# Mutating a nanobody against a bacterial nucleotidyltransferase domain

This site posed a mixed chemical problem. Its helices displayed alanines, leucines and aromatic rings right beside several glutamates, so a binder had to cover nonpolar surface without stranding charged groups away from water. The target was a bacterial polymerase beta nucleotidyltransferase domain-containing protein, possibly just one domain of it.

Target sequence: MRWNSMSPDEAPLQKRLAAIFSDTPGLCFAVLVGSRATGAASSSSDWDVALQWAKPGLDMDTLACEERLRERLAHALECSLESVDLINLSSAGLAMRAAVAEEGVPLYGDAELAWFHFLSRTWRELEQWQWEREHHAA

Starting nanobody: ELQLVESGGGLVQAGGSLTVSCAASGFKKKGHMSGWSRQAPGKERELVAYIQISGTKAYEDTVKGRFTISRDNAKNTLYLQMNSLKPEDTAMYYCARMDVGGDLGVYWGQGTQVTVSG

The predicted pose of the binder on its target:
């Protein structure tokens, strides 16, 4: 089931998820990724959600917020905690960030400056990475 | 061979409109992530508008409401419609596509110049 192929039965869930994200302190945006974002999902597929926190880096308050968010999402999605995979974009590798930029389906915060800045940074880093591969002697 | 060719740039007066386009060839997937960047003299290239494979759009703050990105997948062509142009929009405009399939890659063209006078 693809998120942006919305049916009437899916609209209440979309609103519930948006409310959960908007109630999450320090969250800039949330993006659905993986098979559920590309339309390749089965009913047993994980829910992969990429997150951008306002405070970059690792701290206990952010980790606690992330675990509480996982619990709320699992409840709203009617799935197990283990079926919800949260990805912190501040610590994610370039390949994951590029996949989010290309294939991700925004769930929350896509009208915000932070989302555009994430796209811009990812684009720039890919340009630099590609240049280094093509011009870096062995 | 992968190619991106921009066209439609030119000289326009402040307050005017212009549409630039980008024709893509040689790409394996339709509906690749696409965007427009611009570079003014002496400045770094900056992302202006972005359209995801799903069709979701994003814009830099200073162009929101004035610029519209769109894509015609059948023609493999990307567009940027620019309205209410200002002198600070003067730049070389580049289209680009991101591919995260087998090999990561960003592909861009040679650019088309947009000059806003007045």

None of these binders was made or assayed, so every structure and outcome is a prediction. Numbering runs sequentially along each chain rather than following an antibody scheme. Mutations are always in the binder, target residues are labelled as such, and "the template" means the best design at that point.

## M33N/I53A/L104A

Scoring M33N/I53A/L104A against the target placed its predicted binding far below that of the starting template. Originally, M33 in CDR1 touched target E102, I53 in CDR2 lay against target E102 and E103, and L104 in CDR3 covered target A95, L126 and W129. The mutant could not be placed reliably. Stripping nonpolar surface from all three loops may have been too much, but no single mutation could be blamed.

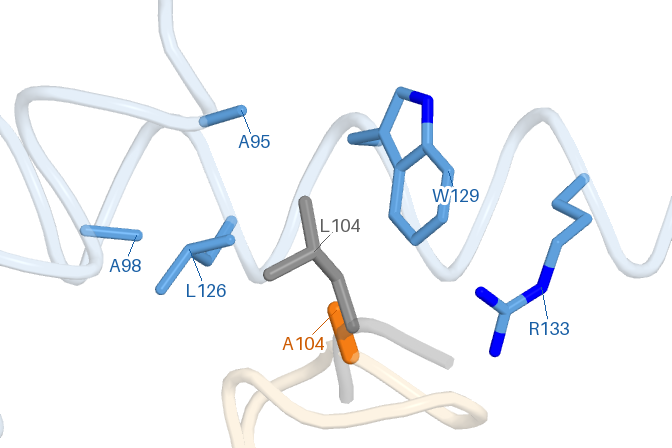
L104A near target A95, L126 and W129, with the old side chain gray, the new one orange and target residues blue. Only one of the repeated predictions is pictured each time, with dashes for its possible hydrogen bonds; the text follows the consensus of the predictions, so the two can differ.

## L104M

With L104M swapped in, modelled binding ended up about the same, and the template stayed. Methionine kept leucine's contacts, reached target L94 and made a backbone hydrogen bond to target R133, while binder I53 lost touch with target E103. The patch apparently accepted either a branched or a flexible aliphatic chain.

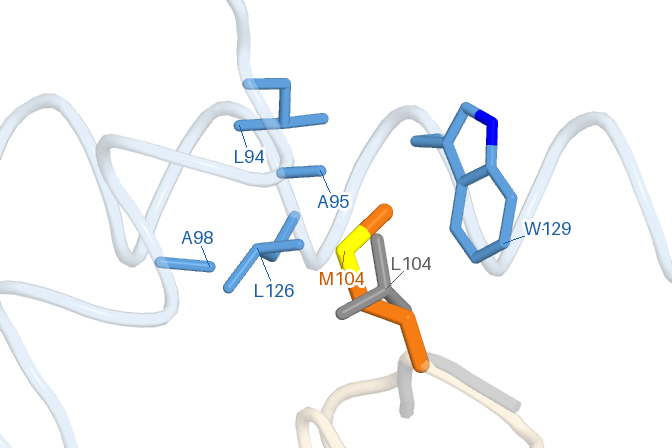
L104M among target L94, A95, L126 and W129.

## M33A/G101K/L104M

Basically, M33A/G101K/L104M pushed predicted binding upward, and this mutant became the template. Binder A33 still touched target E102, and M104 again reached target L94, although binder M98 lost target A98. In CDR3, K101 formed a salt bridge with target E103 where glycine had lacked a steady partner. Since L104M alone had been neutral, the charge pair was a plausible explanation, but it was not separated from M33A.

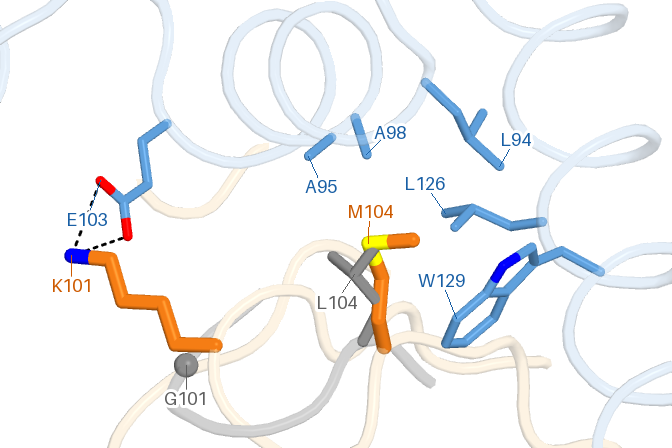
L104M and G101K with target L94, E103, L126 and W129.

## A33R

A33R probably left the binder holding the target far less tightly, by the prediction, and was dropped. Alanine had sat against target E102, whereas arginine gave no dependable bound structure. A nearby glutamate does not guarantee a salt bridge, and there may have been no room for a bulky charged group here.

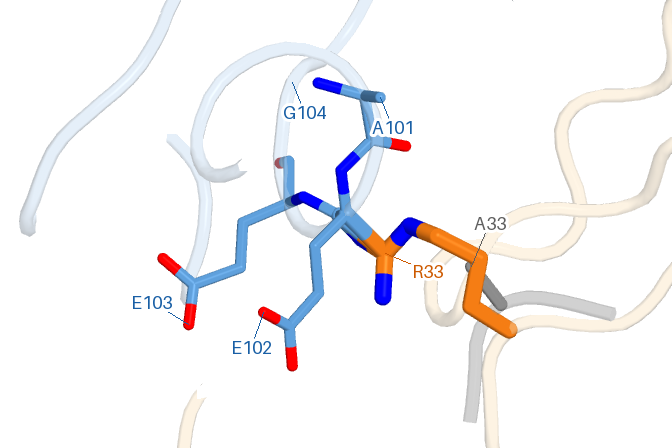
A33R beside target A101, E102 and E103.

## I53W

Given I53W, the binder was expected to bind about as before, so the template kept isoleucine. Both residues made a backbone-to-backbone hydrogen bond with target E102 and touched target E103. The indole reached target R2 and T38 but gave up packing against target E102, apparently an even trade.

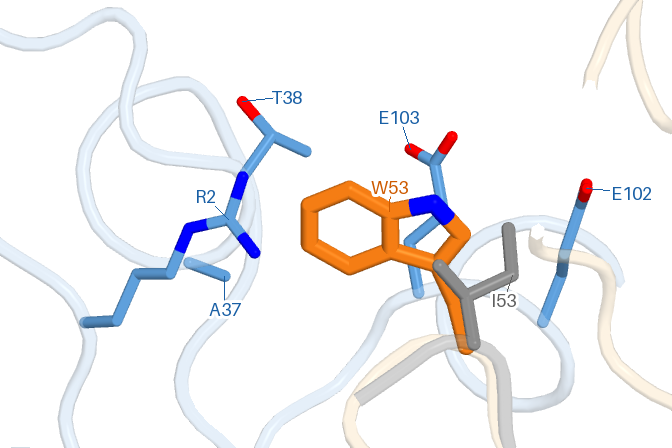
I53W with target R2, T38, E102 and E103.

## S54G/Y107R

The prediction placed S54G/Y107R level with the template, which was retained. S54 in CDR2 had only grazed target G104, as had Y107 in CDR3 with target Q130. Neither replacement held a steady contact, while binder D61 picked up target L113. Both original side chains seemed dispensable in this setting.

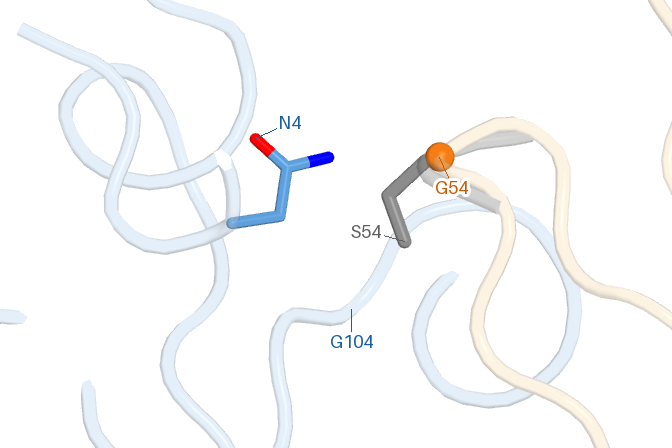
S54G near target N4 and G104.

## Y50R/Y107Q

Swapping in Y50R/Y107Q produced a far weaker predicted binder, which was discarded. Y50 in CDR2 had rested against target A101, L119 and W123 and hydrogen-bonded to the target A101 backbone. The mutant had no trustworthy placement. Because binder position 107 had just tolerated a change, the likelier cause was putting a charge on that nonpolar patch, though Y50R was never tried alone.

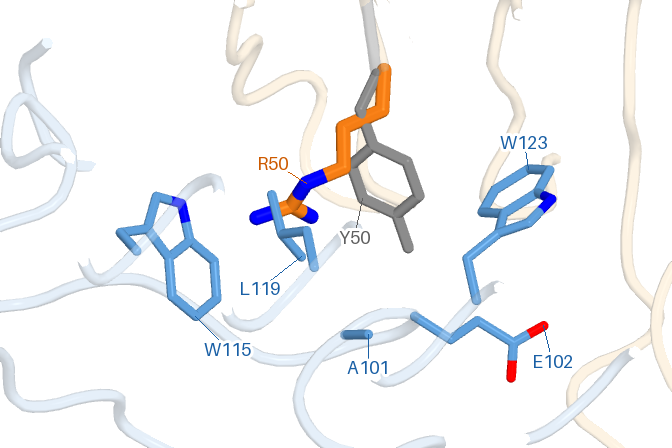
Y50R overlaid on the template's pose, with target A101, L119 and W123.

## Y59L/D103E/Y107V

Y59L/D103E/Y107V pushed computed binding downward and was not kept. Binder positions 59 and 107 only brushed target F116 and Q130, respectively, before and after. In CDR3, E103 preserved aspartate's backbone hydrogen bond to target R133 but lost the salt bridge to it. The extra methylene may have misaligned the charges, although the other mutations could have contributed.

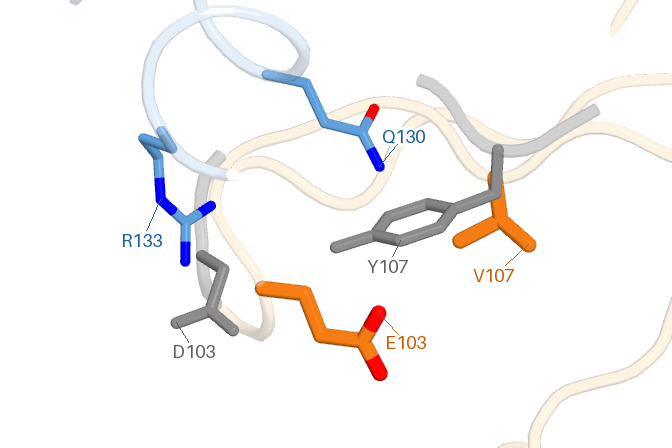
D103E and Y107V beside target Q130 and R133.

## Y59F/R97K

Y59F/R97K left the binder with a far looser predicted grip, so the template stood. Y59 in CDR2 had scarcely met target F116, R97 in CDR3 had no steady target partner, and the mutant yielded no reliable complex. The contacts did not explain this loss; a role in supporting loop shape was one possibility.

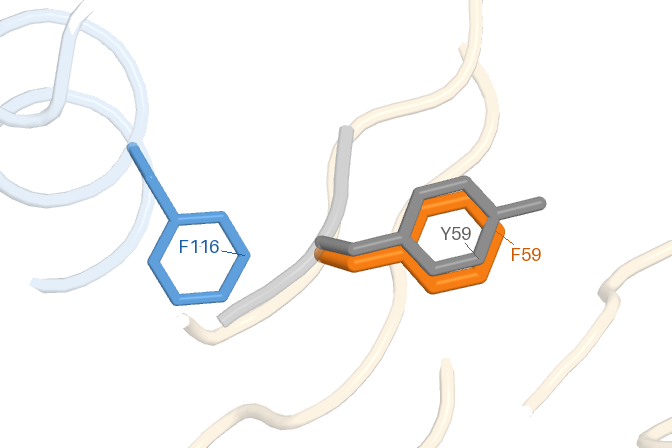
Y59F next to target F116.

## R97V/M104W

Given R97V/M104W, the binder was expected to bind far worse, and neither mutation was kept. M104 had fitted against target L94, A95, L126 and W129, but the mutant could not be positioned with confidence. Tryptophan may have been too large, or losing binder R97 may have disturbed CDR3, which would also fit the previous mutant.

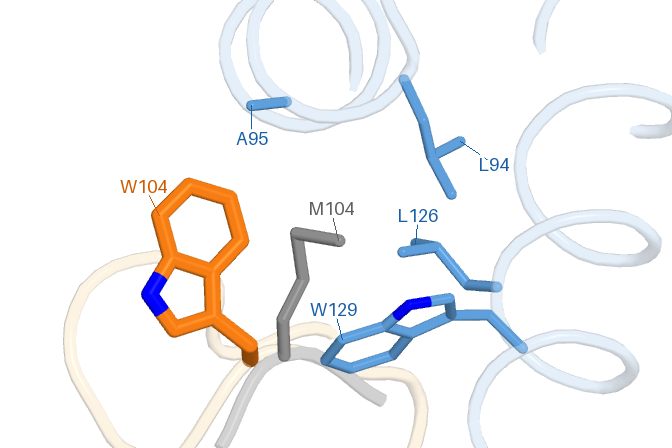
M104W with target L94, A95, L126 and W129.

## G105R/V106I

Predicted binding placed G105R/V106I above the template, and both CDR3 mutations were carried forward. Glycine had only skimmed target L126 and Q130, whereas arginine lay along target Q130 and formed a salt bridge with target E134. Isoleucine retained valine's contacts with target W123 and L126 and its backbone hydrogen bond to target Q130, though not its contact with target E127. Elsewhere, binder K101 replaced I53 in packing against target E103. The added charge pair plausibly helped, but neither mutation was isolated.

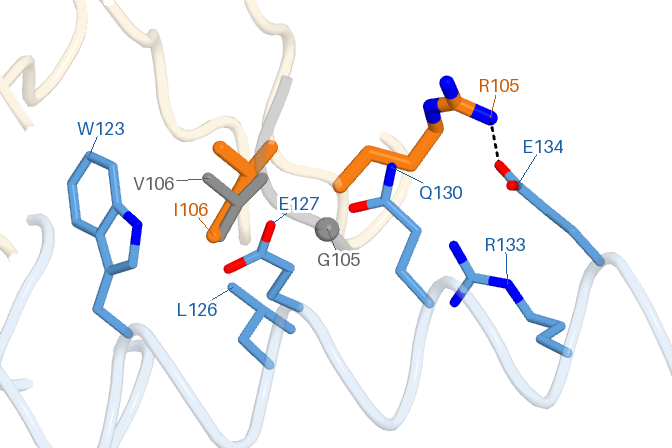
G105R and V106I with target W123, L126, Q130 and E134.

## D99S

With D99S swapped in, the binder ended up much like the template in modelled affinity, so aspartate stayed. This CDR3 carboxylate sat close to the like charge of target E102, which serine only grazed. Any repulsion was perhaps mild, or its relief was offset by something else.

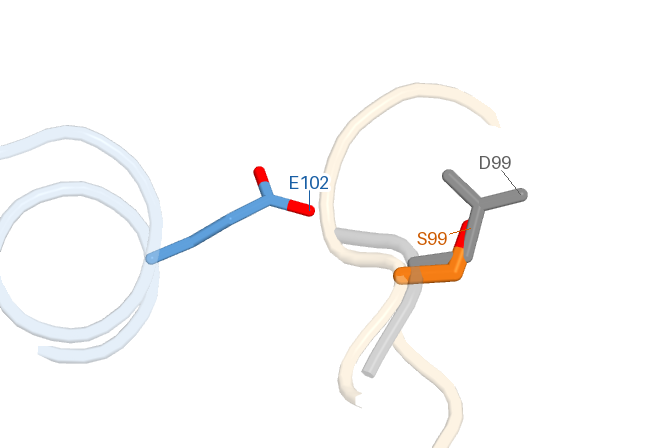
D99S beside target E102.

## T56S

Basically, T56S moved predicted binding upward, and it joined the template. Both threonine and serine at this CDR2 position leaned on target P106, so the contacts did not reveal why removing a methyl group helped.

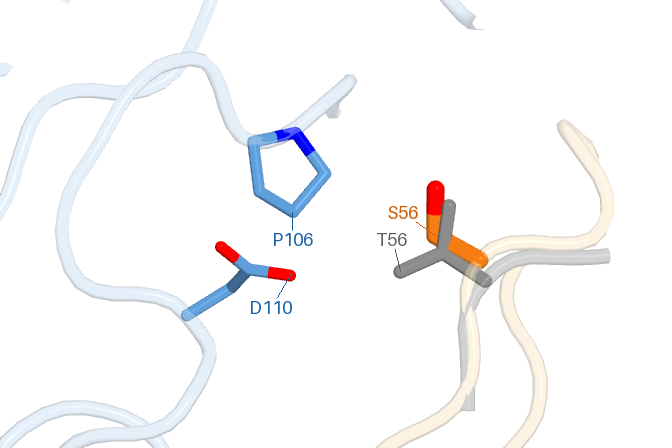
T56S near target P106 and D110.

## Q52L

Q52L probably left the binder holding on more tightly, according to the model, and was adopted. Glutamine in CDR2 had hydrogen-bonded to the backbone of target V100, A101 and G104. Leucine instead nestled against target A101, G104 and W115. Binder S54 gained a hydrogen bond to the target G104 backbone, while binder A58 lost target F116. Interface hydrogen bonds must repay the cost of shedding water, so nonpolar packing may have been the better bargain here.

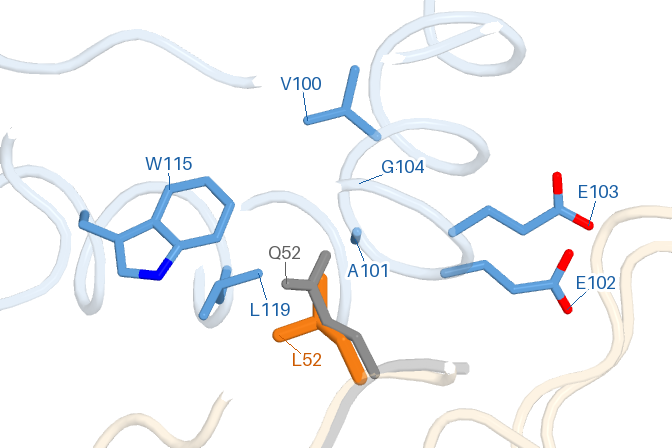
Q52L among target V100, A101, G104 and W115.

## L52Q/K101S

Given L52Q/K101S, the binder was predicted to bind worse, and the template was unchanged. Glutamine recovered its hydrogen bonds but gave up leucine's packing, and binder S54 lost its bond to target G104. S101 kept a backbone hydrogen bond to target E102 but no longer reached target E103. Contacts regained by binder L47, A58 and M104 evidently did not compensate. Undoing Q52L likely accounted for some of the decline, leaving the share of K101S unknown.

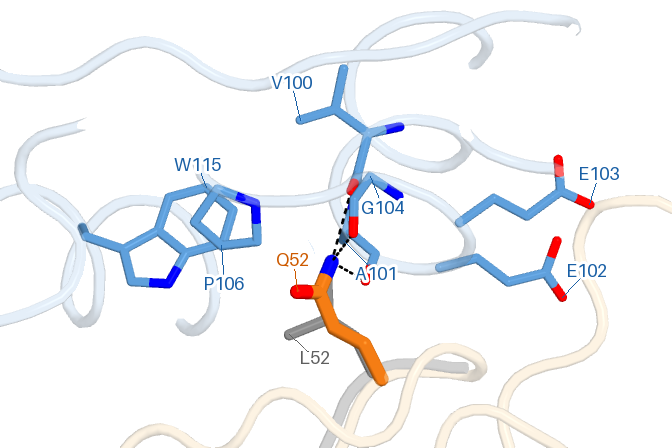
L52Q with target V100, A101, G104 and W115.

## The resulting design: M33A/Q52L/T56S/G101K/L104M/G105R/V106I

The best design overall was the template established by Q52L. It was predicted to bind far better than the starting nanobody, with a confidently modelled interface.

Final sequence: ELQLVESGGGLVQAGGSLTVSCAASGFKKKGHASGWSRQAPGKERELVAYILISGSKAYEDTVKGRFTISRDNAKNTLYLQMNSLKPEDTAMYYCARMDVKGDMRIYWGQGTQVTVSG

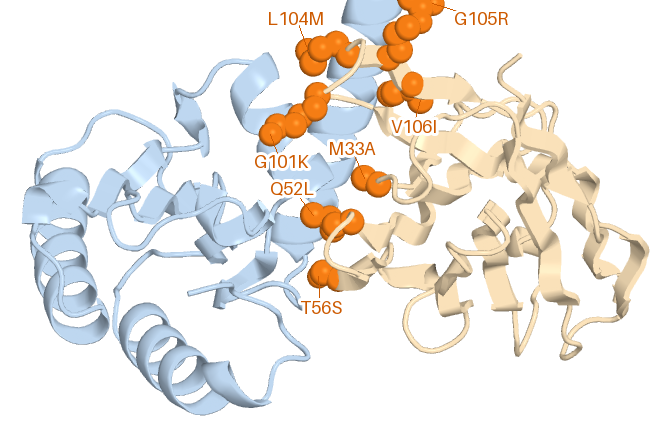
The whole final complex, with the target pale blue, the binder pale orange and side chains that differ from the start as orange spheres.

## What this target wanted from a binder

The predictions favored a nonpolar center. Binder L47, Y50, M98, I106 and W108 surrounded target W123, while leucine at binder position 52 reached target W115 and outperformed glutamine. Either leucine or methionine suited binder position 104, against target L126 and W129. Serine was preferred to threonine at binder position 56, and position 53 accepted isoleucine or tryptophan while its backbone bonded to target E102.

Around that center, the favored designs carried complementary charges: binder R45 with target E127, R105 with target E134, K101 near target E103 and D103 near target R133. Only the first two remained salt bridges in the final model.

The clearest thing to avoid was arginine at binder position 33, where alanine and methionine both fitted. Less directly, since the evidence came from combined mutations, the predictions argued against charging binder position 50, replacing R97, lengthening D103, putting tryptophan at 104, or trimming nonpolar side chains from several loops at once.